# Redesigning an antibody against plasma kallikrein

The target is an Apple domain of human plasma kallikrein: CHRDIYKGVDMRGVNFNVSKVSSVEECQKRCTSNIRCQFFSYATQTFHKAEYRNNCLLKYSPGGTPTAIKVLSNVESGFSLKPC

The starting antibody Fv, numbered sequentially along each chain: VH: EVQLVESGGGLVQPGGSLRLSCAASGFTISDSEMNWVRQAPGKGLEWVGEITDYFNLLTTHYAESVKGRFTISRDDSKNSLYLQMNSLKTEDTAVYYCARINSPYVDYYDENPYEDPWGQGTTVTVSS VL: DIVMTQTPLSLSVTPGQPASISCKSSQSLLGGDGSSYFNWVLQKPGQSPQRLIYELSNLDSGVPDRFSGSGSGTDFTLKISRVEAEDVGVYYCMQSDDIVTFGQGTKLEIK

The two are predicted to dock like this:
Amino acid sequence: CHRDIYKGVDMRGVNFNVSKVSSVEECQKRCTSNIRCQFFSYATQTFHKAEYRNNCLLKYSPGGTPTAIKVLSNVESGFSLKPC
Amino acid sequence: EVQLVESGGGLVQPGGSLRLSCAASGFTISDSEMNWVRQAPGKGLEWVGEITDYFNLLTTHYAESVKGRFTISRDDSKNSLYLQMNSLKTEDTAVYYCARINSPYVDYYDENPYEDPWGQGTTVTVSS
Amino acid sequence: DIVMTQTPLSLSVTPGQPASISCKSSQSLLGGDGSSYFNWVLQKPGQSPQRLIYELSNLDSGVPDRFSGSGSGTDFTLKISRVEAEDVGVYYCMQSDDIVTFGQGTKLEIK
Repeated sequence: CHRDIYKGVDMRGVNFNVSKVSSVEECQKRCTSNIRCQFFSYATQTFHKAEYRNNCLLKYSPGGTPTAIKVLSNVESGFSLKPC
Repeated sequence: EVQLVESGGGLVQPGGSLRLSCAASGFTISDSEMNWVRQAPGKGLEWVGEITDYFNLLTTHYAESVKGRFTISRDDSKNSLYLQMNSLKTEDTAVYYCARINSPYVDYYDENPYEDPWGQGTTVTVSS
Repeated sequence: DIVMTQTPLSLSVTPGQPASISCKSSQSLLGGDGSSYFNWVLQKPGQSPQRLIYELSNLDSGVPDRFSGSGSGTDFTLKISRVEAEDVGVYYCMQSDDIVTFGQGTKLEIK
């Protein structure tokens, strides 16, 4: 069970849902409520490309964990709380 | 070593088409903000457009002067960027540069994460 | 679109003397995280453009420390403490928040 929000990183995987939310906590809530979602990345309101701001990206991978971790400013990533 | 090399420029008539290529080495273009910038003879730099792929969400944006006529694409297997130019006008005559701008800190795969390289440019002349 | 306005558009300097180039943006370039998407680009005669300064004040690799960048909000300055012959070229300010826009360029020449 991984409750922490990791700032400044994009957790790579298979995106299957993209939606606008106002907080990383809401993005985690959406991931936790979605049976397919294993982890997520959230672009904050301060992300430098306007089109990506407030994007909540719900993700999975075949192995159940991110396939890569990328450093990226103004992105916050985390895991589904379902295992909790 | 981070490098960008453009090719495909030439002479074309108004209304014609041309496809420019930009080969990247030393970094992965799919992890980068890639841009086309042009410079008309004796003029300053003008942004043409970009292709970005943050979060595996591919997006493109274009300057108003080229929107609907130019298309940016890439081929990740060749680590290459393209500019398809259609319905060319005499005012499109310029040297075209590809450039990486706003390099993210991707220190795992990028040898030179602080560099934002520009290519040498390729010349497009649109003339009847 | 953000408009970048450079002054002067042309500058002729005696070697060893300082030079200063101003760039003003039509709106603030300070990002929400305090980062600046402001850069200086140099195009030497016969060459492609090349980034000189990134994120307001950071010198690119190989750029001599006689160059410095500063500014805030909408007002930005490039300074060369002692101009040398190799500094000739056209200097562009560039903003890269969301889309990219350039100033008109400032041509630096040696007297």

Every structure and outcome here is predicted rather than measured.

## Light G32Q

Light G32 only grazes target T46. Does a glutamine do more?

The substitution is predicted to be harmless but no help, so the start remains the incumbent. Q32 rests against T46, while heavy N56 loses a hydrogen bond to target R12, perhaps an even trade.

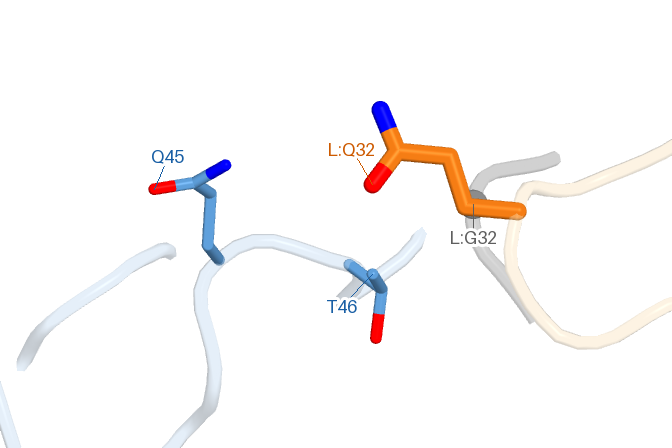
Light G32Q by target Q45 and T46, with the old side chain gray, the new orange and the target blue. Throughout, dashed lines are the polar contacts of just the one model drawn; the text counts only contacts that most of the models share.

## Light D98N

Light D98 hydrogen-bonds to target H48, K49 and A50. Does removing its charge matter?

The ranking hardly moves, and the incumbent stays. Asparagine makes the same bonds, suggesting they need no charge.

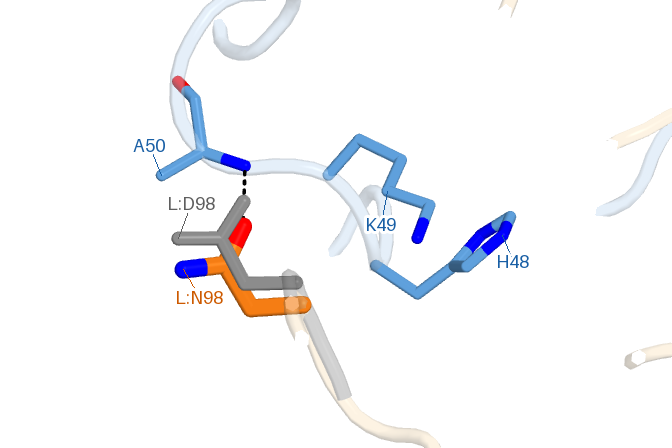
Light D98N with target H48, K49 and A50.

## Heavy Y54T and T59V

Heavy Y54 nestles among target F47, H48, Y52 and L72, while heavy T59 touches E51 and hydrogen-bonds to Y52. How do threonine and valine compare?

This design ranks worse and is dropped. T54 reaches only Y52, and V59 keeps its packing but lacks a hydroxyl for the bond. Either loss could be responsible.

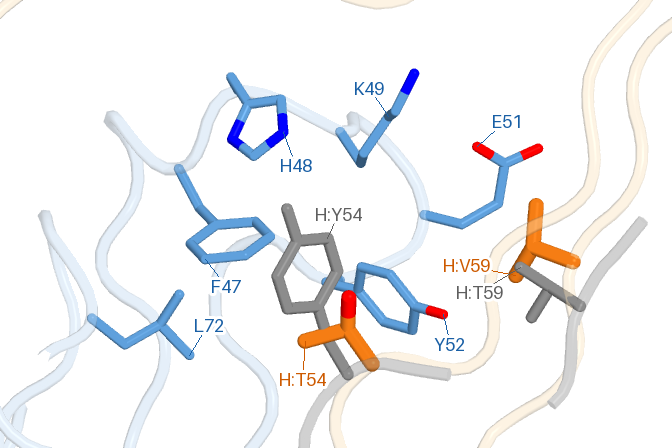
Heavy Y54T and T59V with target F47, H48, Y52 and L72.

## Heavy V106Y and light G31L

Heavy V106 brushes target K70 and V71; light G31 has no lasting contact. What do larger side chains bring?

They are predicted to be helpful, giving a new incumbent. Y106 lies against V71, and L31 skims target Q45, T46 and R53. The ring plausibly buries more hydrophobic surface, though neither substitution is tested alone.

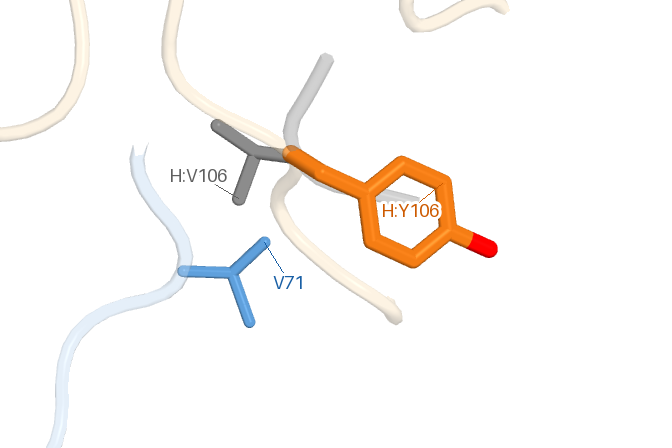
Heavy V106Y by target V71, with the old binder overlaid on the new pose.

## Heavy L57I and S103I, light D33N and D97E

Heavy L57 grazes target N15 and Y52, and heavy S103 has no steady partner. Light D33 touches target T46, while light D97 bonds to A50's backbone and pairs with R53. What happens when all four change?

The design ranks better and takes over. E97 keeps the salt bridge; the other three make little or no contact. Elsewhere, heavy Y106 gains a backbone hydrogen bond with target V71 and heavy Y108 meets V9, so the benefit may be indirect.

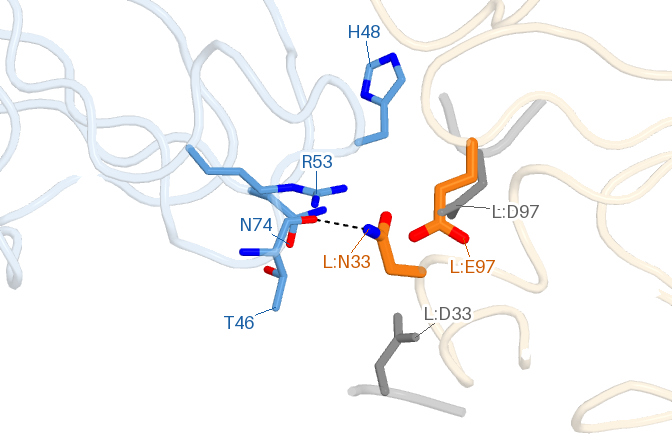
Light D97E and D33N with target T46, H48, R53 and N74, old binder overlaid on the new pose.

## Heavy N102G, light N33D, Y37S and I99L

Light Y37 leans on target H48, which heavy N102 only brushes. Light N33 skims target N74, and light I99 has no firm contact. How does this combination fare?

It comes out about level and is not kept. D33 hydrogen-bonds to target T46, S37 to H48's backbone, and L99's backbone to K49. Heavy Y54 and T59 lose hydrogen bonds, possibly cancelling those gains.

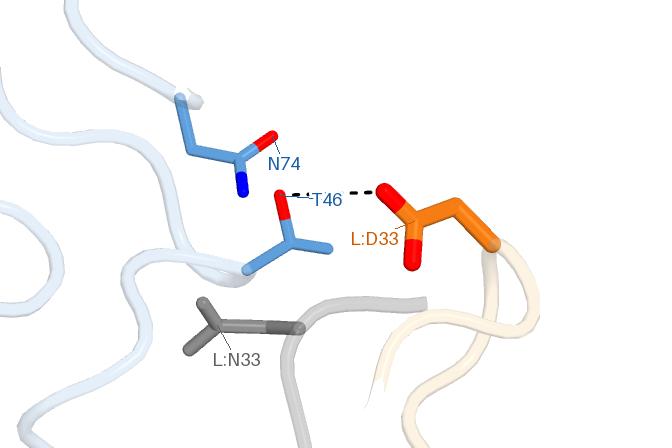
Light N33D with target T46 and N74, old binder overlaid on the new pose.

## Heavy N56G and L58F, light N33D and Y37S

Heavy N56 hydrogen-bonds to target R12 and G13; heavy L58 has no steady contact. Light N33 and Y37 still sit by target N74 and H48. What if these change together?

The design ranks far worse, and the incumbent stands. None of the new residues makes firm contact, and heavy E33 and Y54 lose hydrogen bonds to H48. A looser hold around that histidine may be the cause.

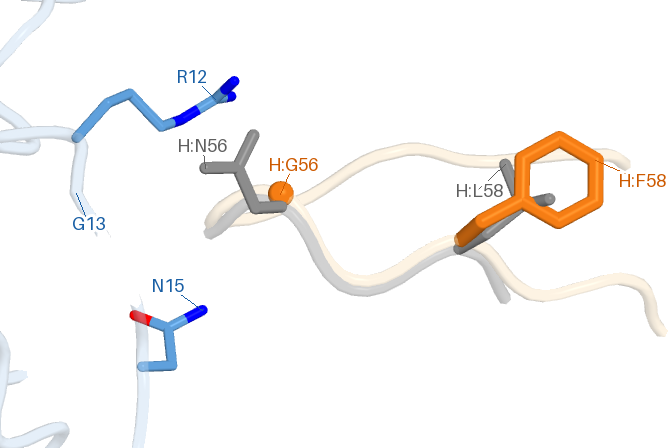
Heavy N56G and L58F with target R12, G13 and N15.

## Heavy Y54F and P104W, light D98A and I99Y

Heavy Y54 and light D98 both hydrogen-bond to target H48. Heavy P104 skims target V71 to S73, and light I99 lacks a partner. Do three aromatics and an alanine suit these positions?

Together they are predicted to be harmful and are discarded. F54 keeps its packing but not the hydrogen bond, A98 loses contact, and W104 and Y99 hardly reach the target. The missing polar contacts are plausible culprits.

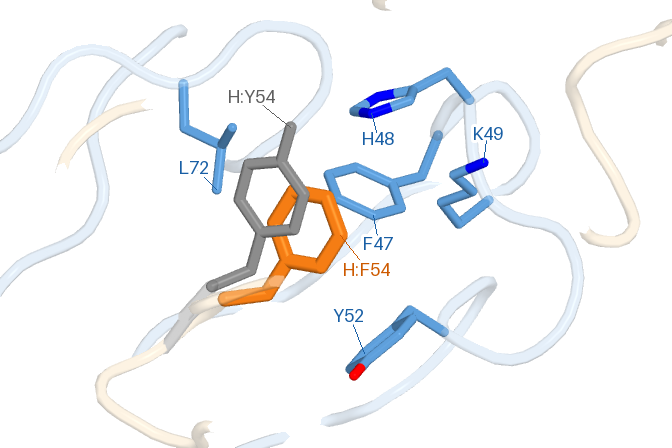
Heavy Y54F among target F47, H48, K49, Y52 and L72.

## Heavy D53N and N56G, light G32S and S96D

Heavy D53 grazes target R12, to which heavy N56 hydrogen-bonds. Light S96 brushes target H48, and light G32 now touches nothing consistently. Where does this set land?

It ranks better and becomes the incumbent. The new residues make only glancing contacts, but light N33 and Y37 gain holds on target T46 and F47, suggesting a better-seated light-chain loop. Evidently N56G does not doom a design.

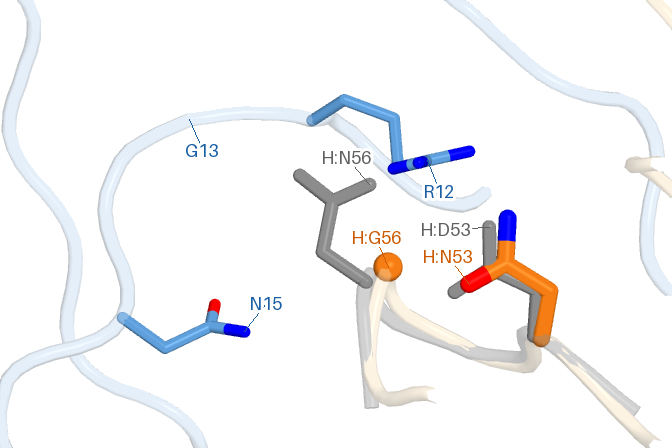
Heavy N56G and D53N with target R12, G13 and N15.

## Heavy F55W, I103Y, P104Y and Y108E

Heavy F55 fills a pocket including target S41, F47, Y52 and L72. Heavy I103 touches target H48, P104 grazes V71 and L72, and Y108 lies along I69 and V71. How are larger rings and a glutamate received?

The design ranks worse and is set aside. W55 keeps most pocket contacts and Y104 reaches H48 and L72, but Y103 and E108 disengage. Glutamate probably suits the hydrophobic I69 and V71 poorly, though its effect is not isolated.

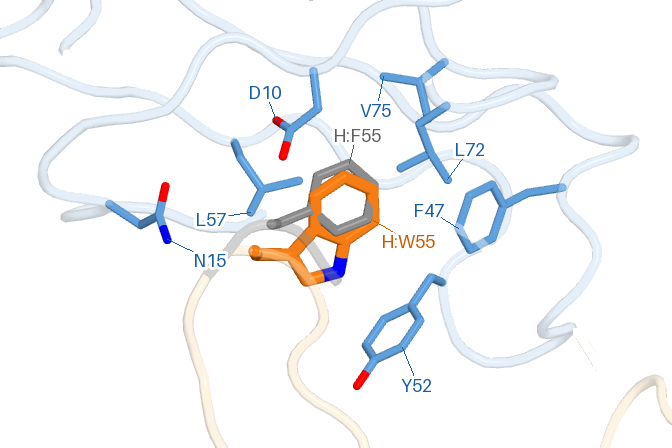
Heavy F55W with target D10, N15, F47, Y52, L57, L72 and V75.

## Light F38L

Light F38 has no stable contact with the target. Does leucine make a difference?

It is predicted to be slightly helpful and is carried forward. L38 also stays out of contact, while light E97 settles against target R53. The contacts offer no clear explanation.

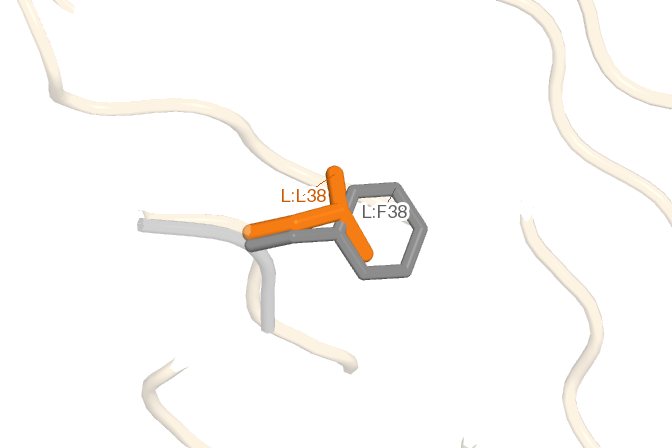
Light F38L, with no target residue close enough to draw.

## Heavy Y105H and light D98W

Heavy Y105 hydrogen-bonds to target D10 and R12 and touches K70 and L72. Light D98's backbone bonds to target K49. What do histidine and tryptophan do here?

The pair is predicted to be harmless, with no gain, so the incumbent remains. H105's backbone bonds to target S73 and W98 rests on A50, perhaps offsetting the lost contacts.

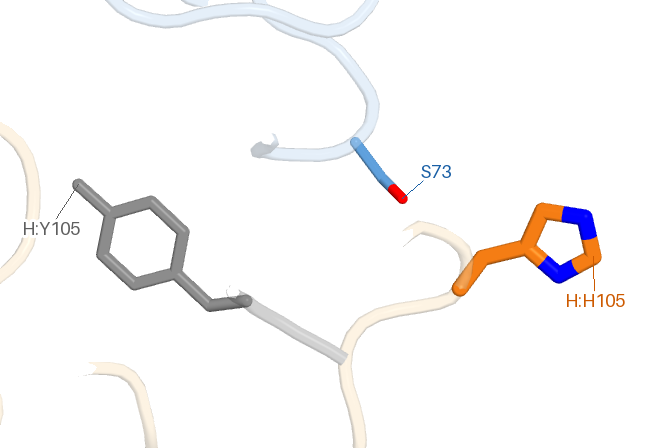
Heavy Y105H by target S73, old binder overlaid on the new pose.

## Light Y37N and E97D

Light Y37 now touches target F47 and H48 and hydrogen-bonds to T46 and N74. Light E97 engages target A50 and R53. How do shorter side chains perform?

They rank worse and are not kept. N37 loses its hold, and D97 retains only the R53 salt bridge. Reduced reach at either position could explain this.

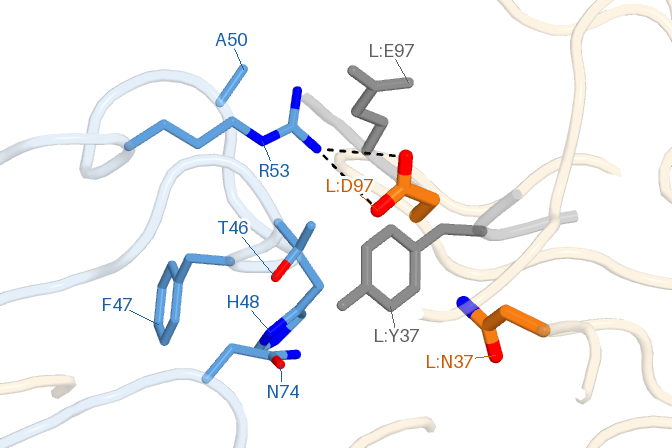
Light E97D and Y37N with target T46, F47, H48, A50, R53 and N74.

## Heavy Y54F and light N33F

Heavy Y54 now contacts target F47, Y52 and L72, and light N33 rests on target T46. What about phenylalanine at both?

The design ranks far worse and is dropped. F54 stays well packed, but F33 leaves T46, and neighboring light S32 and Y37 lose contacts. Since the incumbent's Y54 has no hydrogen bond to the target to lose, the light-chain loop may be at fault, though the two effects cannot be separated.

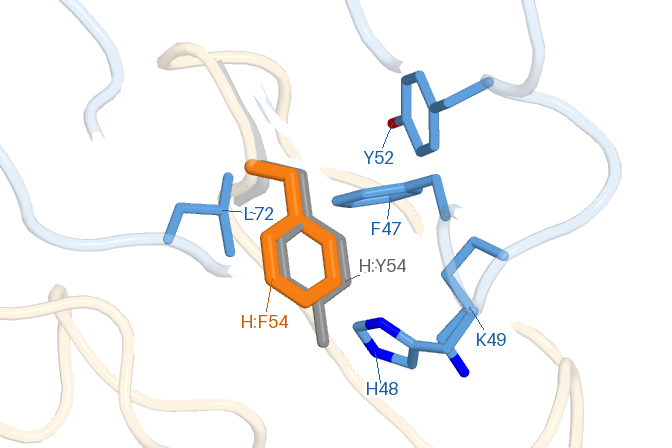
Heavy Y54F with target F47, H48, K49, Y52 and L72.

## The final design

The best design is the incumbent after light F38L, and it ranks far better than the start. It carries heavy D53N, N56G, L57I, S103I and V106Y, with light G31L, G32S, D33N, F38L, S96D and D97E.

Its sequence: VH: EVQLVESGGGLVQPGGSLRLSCAASGFTISDSEMNWVRQAPGKGLEWVGEITNYFGILTTHYAESVKGRFTISRDDSKNSLYLQMNSLKTEDTAVYYCARINIPYYDYYDENPYEDPWGQGTTVTVSS VL: DIVMTQTPLSLSVTPGQPASISCKSSQSLLLSNGSSYLNWVLQKPGQSPQRLIYELSNLDSGVPDRFSGSGSGTDFTLKISRVEAEDVGVYYCMQDEDIVTFGQGTKLEIK

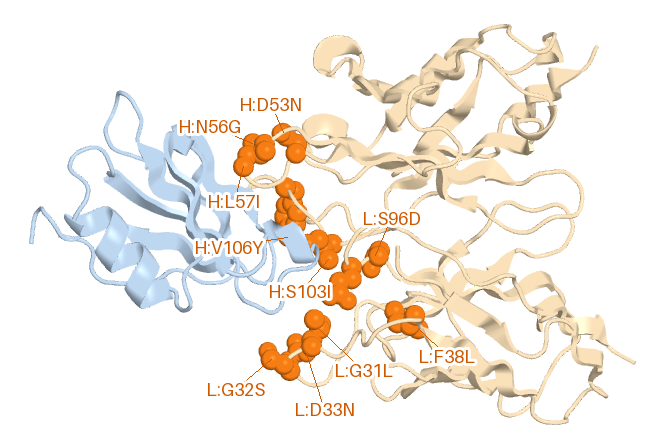
The final complex, with the target pale blue, the binder pale orange and changed side chains as orange spheres.

The predictions favor aromatic rings on this target's hydrophobic patches: heavy Y54 and F55 against target F47, Y52 and L72, and heavy Y106 and Y108 along target I69 and V71, backed by main-chain hydrogen bonds. Acidic side chains meet the basic ones, with heavy D31 at target R12 and K70, heavy E33 and E50 at K49, and light E97 at R53. Light S32, N33, Y37 and D96 supply packing and polar contacts along target Q45 to H48.

Light 98 tolerates asparagine, and tryptophan in combination. The predictions disfavor designs that replace heavy Y54, put an acid at heavy 108 or a bulky ring at light 33, or, less consistently, shrink light Y37. Each of those warnings rests on substitutions made alongside others.